# Fitting an antibody to a cyanobacterial WD40 protein

This site on a WD40 repeat domain-containing protein from Cyanophyceae mixes nonpolar side chains with hydroxyl groups, lysines and exposed backbone. A binder faces the problem of covering the greasy parts without leaving polar groups buried and unpaired.

Target sequence: MPCITPDGKFAVSGSYKTLKLWDLVTGKELTAFIGEAKMLSCAIAPDGVTVVAGDGSGRVHFLRLEGLRG

Starting antibody Fv: VH: EVQLVESGGGLVKPGGSLKLSCAASGFTFSKSWMSWVRQSPEKRLEWVATILYSSDNTYYPDSVKGRFTISRDNAKNTLYLQMSSLRSDDTAIYYCTREDFNGDDSTYWGQGTILTVSS VL: DIVVTQSPKFMSTSAGDRVSITCKARQDTDYDYNWYQQKPGQSPKLLIYRSDDRHTGVPDRFTGSGSGTDFTLTISSVQSEDVADYFCQQQNLIKTTFGAGTKLELK

The two are predicted to dock like this:
């Protein structure tokens, strides 16, 4: 379930209990956001900085990708 | 149904070049991440290259970086692997794979094409 | 890159036995682990993805388990059609690493 920023430079992926932020230019993991349940879905808002993620307990997470603007 | 058909393998001398092709059908190729994985005669599996939706997003392990180039033609639903400066330890079956992150179609493998690098 | 260590390399067992194959990582990265079956002359086929999810059509005797650094494929009652090579795969979004494989034979 990876979601990609509109500029194509970053991706957010879900694994067991984390959302991981990736730099697609280098292919490297930048950081992780630790949740409490399996991450099942994510989307990036049109603003390119807001991530919405759903987990297996039915919770919805809103995260911001601050600091990525260059 | 998802199908991946590799072609272009053969016998090549060390230092030579060869281009592999993978014809894809049964899914939206332009919206899939694609990879090459090889299997040595000793049955060791090794990731070789990945390409995302854009041809600008390509990734390689150090073992092939600088010698192999993955590319795609979305209009022809075809994935490529251009190989150069080939060595005997590049001898393997080369598989085309599709990455689908939805789970039940998550990874498909073609039948493979054989590259032999030998004097 | 993380090296994954798969064991055993070779396993000889009887039909109906319960067997386990392990895949160990050096560090806990919270990445996904997949398991593949490969029969002679065939490409690898997915059995288990995301550590414990069974791929469509895979018999329920195949179970994936584990967390952290230790991951296991268990076959609860080995059948003759399960004679194959088995591989674990650590997968992140971009990179992937495979275990060295386990050859399962009957008898």
């Amino acid at each position: 379930m990876p979601c990609i920023t509109p500029d194509g430079k970053f991706a957010v992926s879900g694994s067991y209990k984390t959302l991981k932020l990736w730099d697609l230019v280098t292919g490297k993991e930048l950081t992780a956001f630790i949740g409490e349940a399996k991450m099942l879905s994510c989307a990036i808002a049109p603003d390119g900085v807001t991530v919405v993620a759903g987990d297996g307990s039915g919770r919805v997470h809103f995260l911001r990708l601050e600091g990525l603007r260059g | 149904e998802v199908q991946l058909v590799e072609s272009g393998g053969g016998l090549v001398k060390p230092g030579g070049s060869l281009k592999l092709s993978c014809a894809a059908s049964g899914f939206t190729f332009s919206k899939s991440w694609m990879s090459w994985v090889r299997q040595s005669p000793e049955k060791r599996l090794e990731w070789v290259a990945t390409i995302l939706y854009s041809s600008d997003n390509t990734y390689y392990p150090d073992s092939v970086k600088g010698r192999f180039t993955i590319s795609r033609d979305n209009a022809k639903n075809t994935l490529y692997l251009q190989m150069s400066s080939l060595r005997s330890d590049d001898t393997a079956i080369y598989y085309c794979t599709r990455e689908d992150f939805n789970g039940d179609d998550s990874t498909y493998w073609g039948q493979g094409t054989i590259l032999t690098v030998s004097s | 890159d993380i090296v994954v260590t798969q064991s055993p390399k070779f396993m000889s067992t009887s039909a109906g036995d319960r067997v386990s194959i392990t895949c160990k990582a050096r560090q806990d990265t919270d990445y996904d682990y997949n398991w593949y079956q490969q029969k002679p002359g065939q490409s690898p086929k997915l059995l288990i993805y995301r550590s414990d999810d069974r791929h469509t059509g895979v018999p329920d005797r195949f179970t994936g388990s584990g967390s952290g650094t230790d991951f296991t494929l268990t076959i609860s009652s080995v059948q003759s059609e399960d004679v194959a090579d088995y591989f674990c795969q650590q997968q992140n979004l971009i990179k992937t690493t495979f275990g060295a494989g386990t050859k399962l034979e009957l008898k």

Residues are numbered sequentially along each chain, not by an antibody scheme. All structures and binding effects here are computed, not measured. Each variant is made from the running best, initially the starting design.

## Light-chain loops and their heavy-chain neighbours

Light-chain Asp32 grazes target Ser15 and Tyr16, while light-chain Leu93 rests against target Pro2, Ser13 and Trp22. If the D32Q and L93N variant were made, would it be predicted to lose grip?

Result: Yes, its predicted grip loosens greatly, and no reliable bound arrangement emerges. Polar asparagine may be a poor partner for the proline and tryptophan rings, although D32Q could contribute.

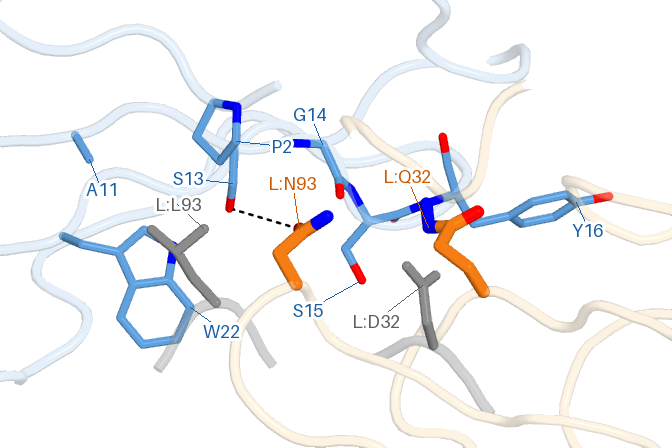
Light-chain L93N and D32Q near target Pro2, Ser13, Ser15, Tyr16 and Trp22, with old side chains gray, new ones orange and target residues blue. Only one of the repeated predictions is pictured each time, with dashes for its possible hydrogen bonds; the text counts only contacts that most of the models share.

Heavy-chain Asn57 and Asn102 only brush target Leu24 and Met1, respectively. Might the N57Q and N102M variant be expected to bind more poorly?

Result: No; predicted binding is similar, and neither change is kept. Gln57 hydrogen-bonds to the backbone of target Gly8, while Met102 finds no lasting contact. The new bond may merely replace one with water.

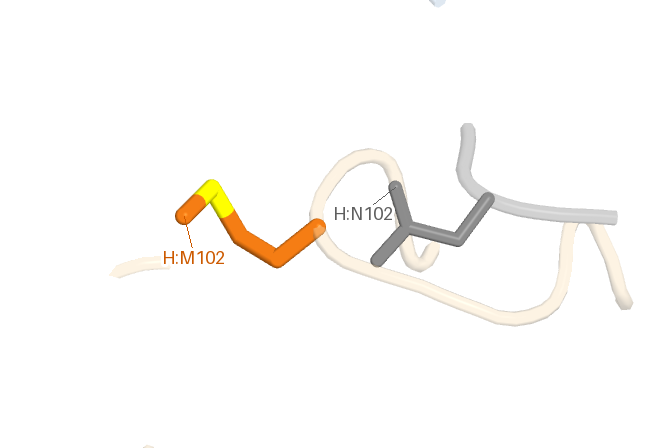
Heavy-chain N102M, with the old binder overlaid on the new pose and no target residue close enough to draw.

Light-chain Asp53 forms a salt bridge with target Lys38, and heavy-chain Asn57 skims target Leu24. How does a variant with light-chain D53E and heavy-chain N57V fare in the predictions?

Result: It fares about equally, so the running best stands. Glu53 keeps the salt bridge and Val57 remains peripheral. The flexible lysine can apparently reach either acid.

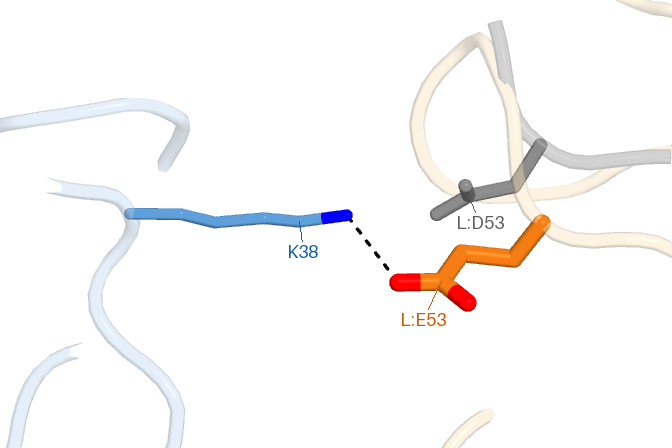
Light-chain D53E beside target Lys38.

Heavy-chain Phe101 lies against target Pro2 and shares a backbone hydrogen bond with target Met1. Light-chain Leu93 covers target Pro2, Ser13 and Trp22. Any predicted binding penalty from F101R with L93E?

Result: Yes, a large computed penalty, with no dependable pose. Placing charges against a largely nonpolar patch is a plausible cause.

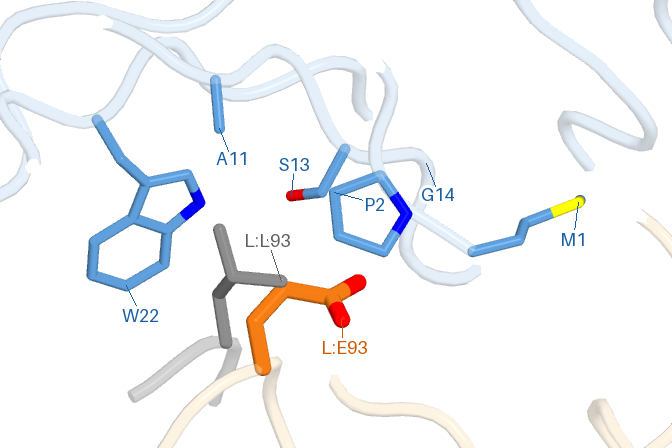
Light-chain L93E among target Pro2, Ser13 and Trp22.

Heavy-chain Glu99 has no steady target contact, whereas light-chain Tyr31 leans on target Lys20 and hydrogen-bonds to target Glu29. Would the E99R and Y31D variant be expected to bind less well than the running best?

Result: No, it is predicted to bind better, and both changes carry forward. Asp31 forms a salt bridge with target Lys20, while Arg99 still lacks a partner. The charge pairing may help, but so may an indirect effect of the arginine.

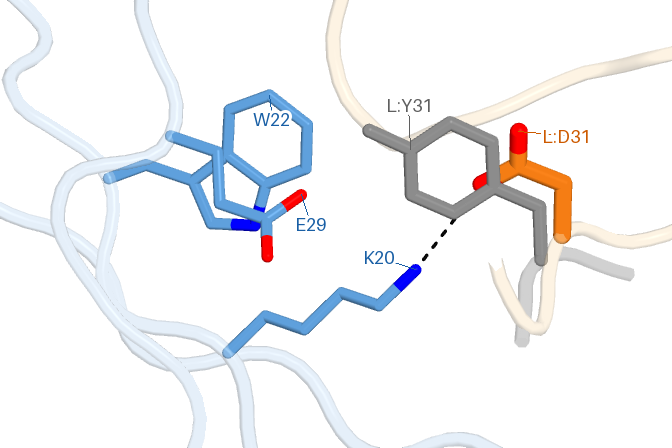
Light-chain Y31D with target Lys20, Trp22 and Glu29.

## Around target Pro2, Lys20 and Trp22

Heavy-chain Phe101 and light-chain Leu93 both touch target Pro2, and the leucine also meets target Ser13 and Trp22. Is the F101Y and L93S variant a stronger predicted binder than the running best?

Result: No, it is computed to be far weaker and cannot be placed with confidence. Small, polar serine probably leaves the patch poorly covered, and tyrosine's added hydroxyl may also interfere.

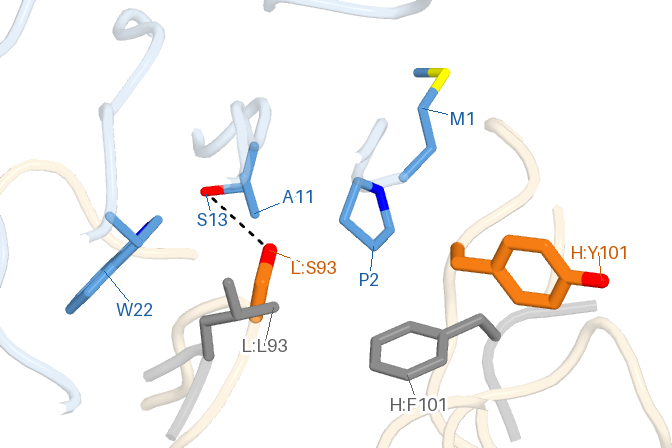
Light-chain L93S and heavy-chain F101Y near target Met1, Pro2, Ser13 and Trp22.

Light-chain Thr29 hydrogen-bonds through its backbone to target Lys20, and light-chain Asn92 sits against target Trp22. If the T29Y and N92Q variant were made, would its modelled grip loosen?

Result: No, its modelled grip stays about the same, and it is not adopted. Both contacts survive, as suits a backbone bond and an exchange of amides. Heavy-chain Trp33 gains contact with target Pro2, but heavy-chain Asn57 loses a bond to the target Leu24 backbone, and light-chain Ile94 leaves target Trp22 and Gly27. These shifts may offset one another.

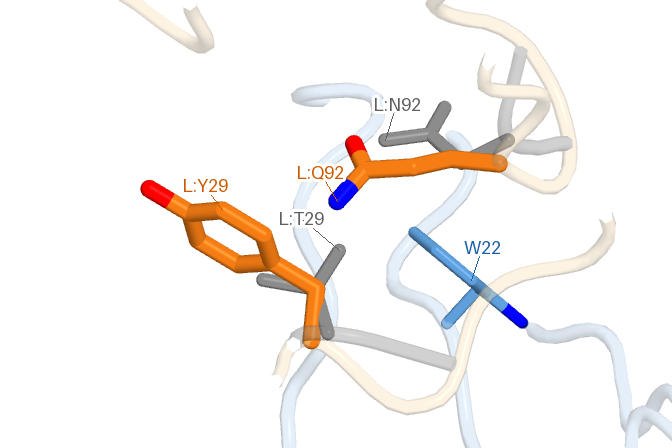
Light-chain T29Y and N92Q with target Trp22.

Heavy-chain Phe101 still meets target Pro2, and light-chain Leu93 still spans target Pro2, Ser13 and Trp22. Might F101Y paired with L93G be expected to bind more poorly?

Result: Yes, much poorer binding is expected, without a trustworthy pose. Glycine removes the side chain and may loosen the loop, though F101Y again prevents a clean attribution.

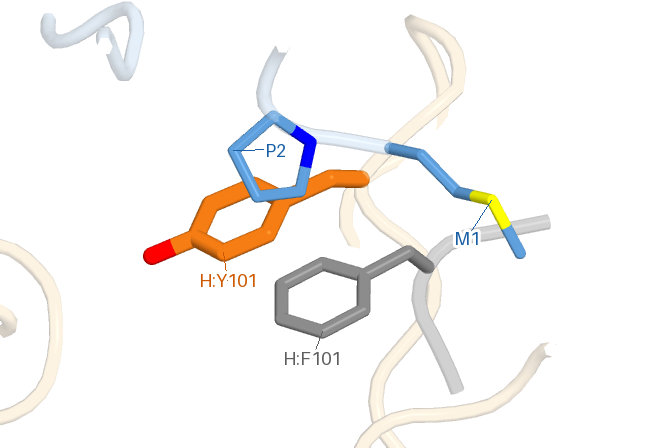
Heavy-chain F101Y beside target Met1 and Pro2.

Light-chain Asn92 and Ile94 both contact target Trp22, with the isoleucine also reaching target Gly27. How is the N92W and I94Y variant predicted to fare against the running best?

Result: It fares worse in the prediction, and its placement is uncertain. Two bulky rings may crowd the space around the target's tryptophan.

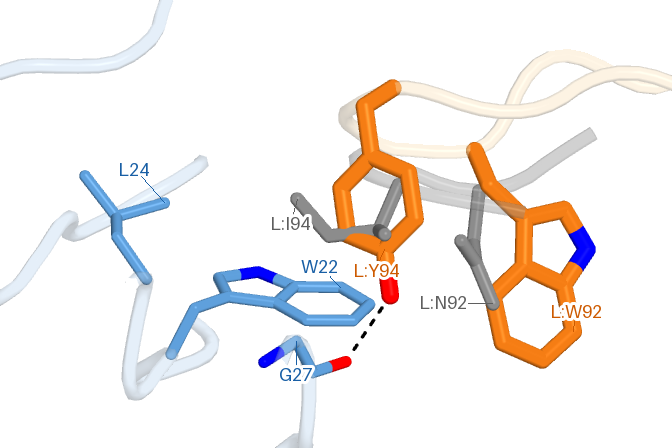
Light-chain I94Y and N92W near target Trp22, Leu24 and Gly27.

Light-chain Asp31 pairs with target Lys20, and light-chain Asn92 touches target Trp22. Any predicted binding penalty from D31Y with N92D?

Result: None is predicted, and no bonus either, so the running best stays. The restored Tyr31 hardly reaches target Lys20, Asp92 stays against target Trp22, and light-chain Ile94 slips off that ring. The salt bridge thus appears dispensable, unless Asp92 compensates for it.

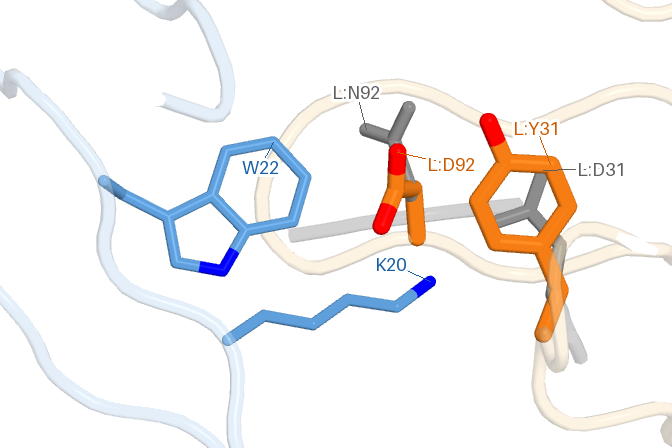
Light-chain N92D and D31Y with target Lys20 and Trp22.

## From target Trp22 to Gly27

Heavy-chain Leu52 contacts target Leu24. Heavy-chain Tyr59 hydrogen-bonds to that residue's backbone and lies across target Leu24, Thr26 and Gly27. Would the L52S and Y59E variant be expected to bind less well?

Result: Yes, far less well by prediction, with no convincing bound structure. Both changes replace nonpolar surface with water-loving groups, which probably uncovers this stretch.

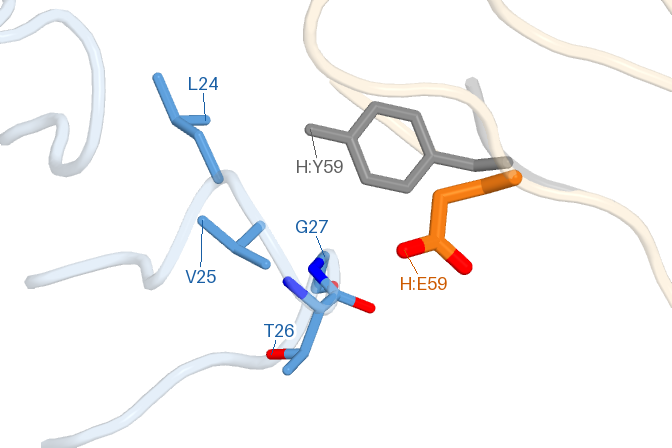
Heavy-chain Y59E near target Leu24, Val25, Thr26 and Gly27, with the variant overlaid on the earlier design's pose.

In the running best, heavy-chain Asn57 hydrogen-bonds to the target Leu24 backbone, and light-chain Ile94 nestles against target Trp22 and Gly27. Is the N57Q and I94K variant a stronger predicted binder?

Result: No, it is predicted to be far weaker, and its pose is unresolved. N57Q was tolerated earlier in a different background, so lysine's charge at a nonpolar contact is the likelier cause.

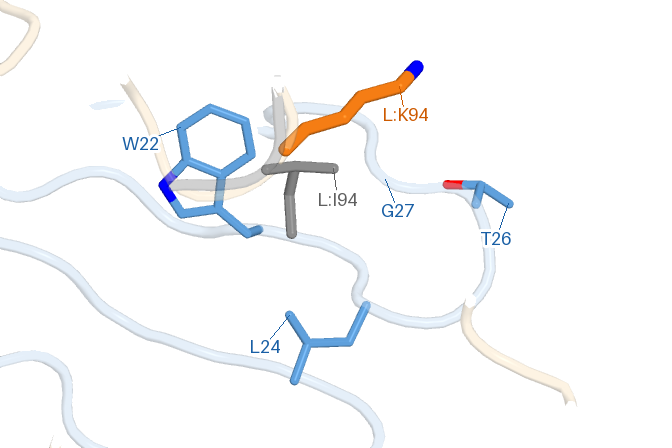
Light-chain I94K among target Trp22, Leu24, Thr26 and Gly27.

Heavy-chain Asn57 bonds to the target Leu24 backbone, and light-chain Leu93 fits against target Pro2, Ser13 and Trp22. If the N57S and L93Y variant were made, would it be expected to lose grip?

Result: Yes, its predicted grip loosens sharply, leaving no credible pose. Tyrosine may be too large and flat for the leucine's space, although serine may also forfeit the hydrogen bond.

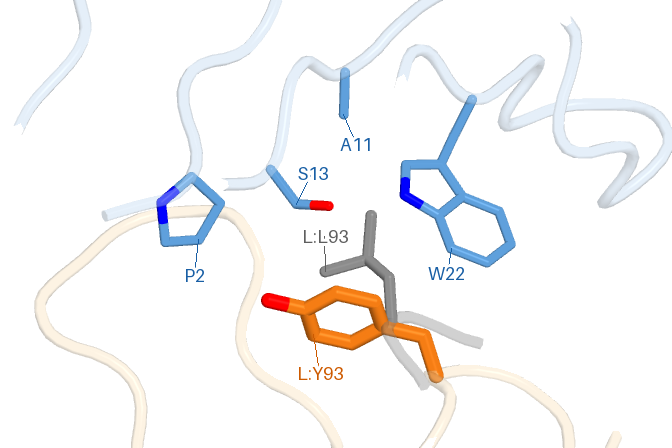
Light-chain L93Y with target Pro2, Ala11, Ser13 and Trp22.

## Around target Ser15 and Tyr16

Light-chain Asp30 hydrogen-bonds to target Ser15 and Thr18, and through its backbone to target Lys20. Heavy-chain Leu52 rests on target Leu24. Might the D30E and L52V variant be expected to bind more poorly?

Result: No; better binding is predicted, and both changes carry forward. Glu30 gives up target Ser15, keeps the other bonds and settles against target Thr18. Light-chain Asp32 now presses on target Ser15 and bonds to the target Tyr16 backbone, while Val52 has no stable contact. The longer acid may let its loop seat better, though its effect is not isolated.

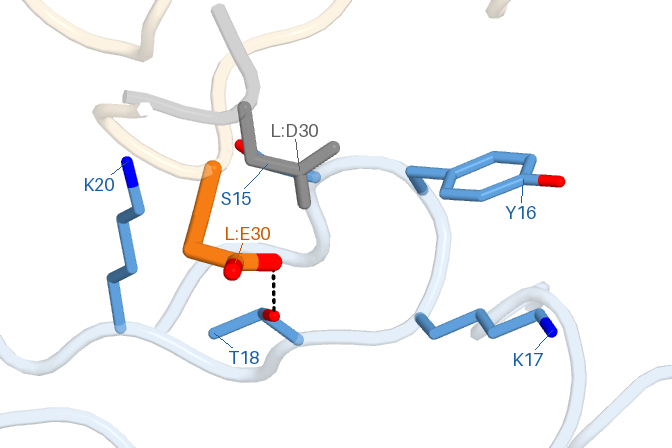
Light-chain D30E near target Ser15, Tyr16, Thr18 and Lys20.

Light-chain Ser51 touches target Tyr16, while light-chain Lys95 has no consistent target contact. How does the S51N and K95R variant fare in the predictions?

Result: It is predicted to fare better and becomes the running best. Asn51 remains against target Tyr16, and Arg95 just grazes target Trp22. These contacts do not explain the gain.

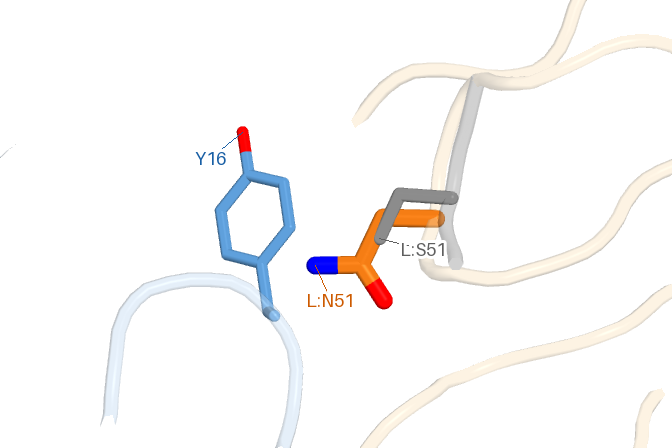
Light-chain S51N beside target Tyr16.

Heavy-chain Phe101 now covers target Met1 and Pro2, and light-chain Arg95 brushes target Trp22. Any predicted binding penalty from F101R with R95G?

Result: Yes, a large one is computed. Arg101 contacts target Met1, Ser13 and Gly14 and bonds to the glycine's backbone, but leaves target Pro2. Gly95 makes no steady contact. Heavy-chain Asn57 gains a bond to the target Leu24 backbone, while light-chain Arg50 loses its bonds to target Lys38 and Met39. The new contacts apparently cannot repay these losses, and either change could be responsible.

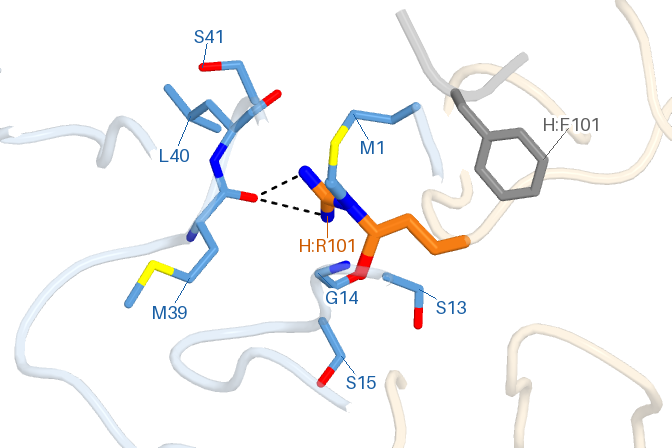
Heavy-chain F101R near target Met1, Ser13, Gly14 and Met39, with the old binder overlaid on the new pose.

## The whole interface

The overall best design carries heavy-chain L52V and E99R with light-chain D30E, Y31D, S51N and K95R. It is predicted to bind far better than the start, with moderate confidence in the modelled interface.

Final sequence: VH: EVQLVESGGGLVKPGGSLKLSCAASGFTFSKSWMSWVRQSPEKRLEWVATIVYSSDNTYYPDSVKGRFTISRDNAKNTLYLQMSSLRSDDTAIYYCTRRDFNGDDSTYWGQGTILTVSS VL: DIVVTQSPKFMSTSAGDRVSITCKARQDTEDDYNWYQQKPGQSPKLLIYRNDDRHTGVPDRFTGSGSGTDFTLTISSVQSEDVADYFCQQQNLIRTTFGAGTKLELK

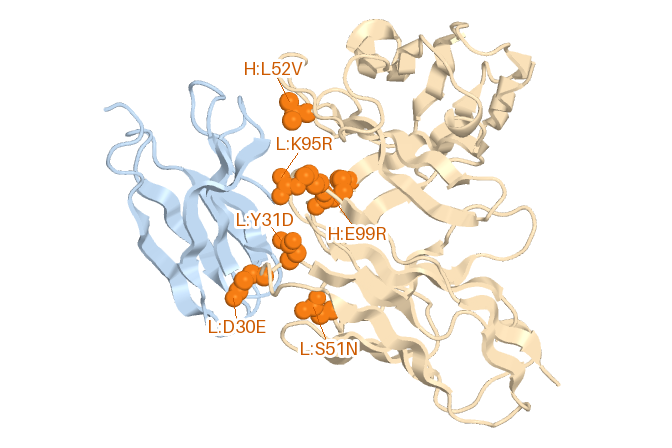
The final complex, with the target pale blue, the binder pale orange and side chains that differ from the start as orange spheres.

The predictions favor a nonpolar core: light-chain Leu93 against target Pro2, Ser13 and Trp22, light-chain Ile94 against target Trp22 and Gly27, and heavy-chain Phe101 over target Met1 and Pro2. Heavy-chain Tyr59 adds a ring and a hydrogen bond at target Leu24, and the untested heavy-chain Tyr53 covers target Ile4.

Around that core, they favor polar light-chain partners: Glu30 for target Thr18, Asp32 and Asn51 near target Tyr16, Arg50 along the target backbone, and acids at 52 and 53 for target Lys38. Light-chain Asp31 suits target Lys20 but appears replaceable.

Because the changes come in pairs, lessons about single positions remain inferences. Even so, the predictions argue against adding charge to the core, shrinking light-chain Leu93 or making it polar, and crowding light-chain positions 92 to 94 with aromatic rings.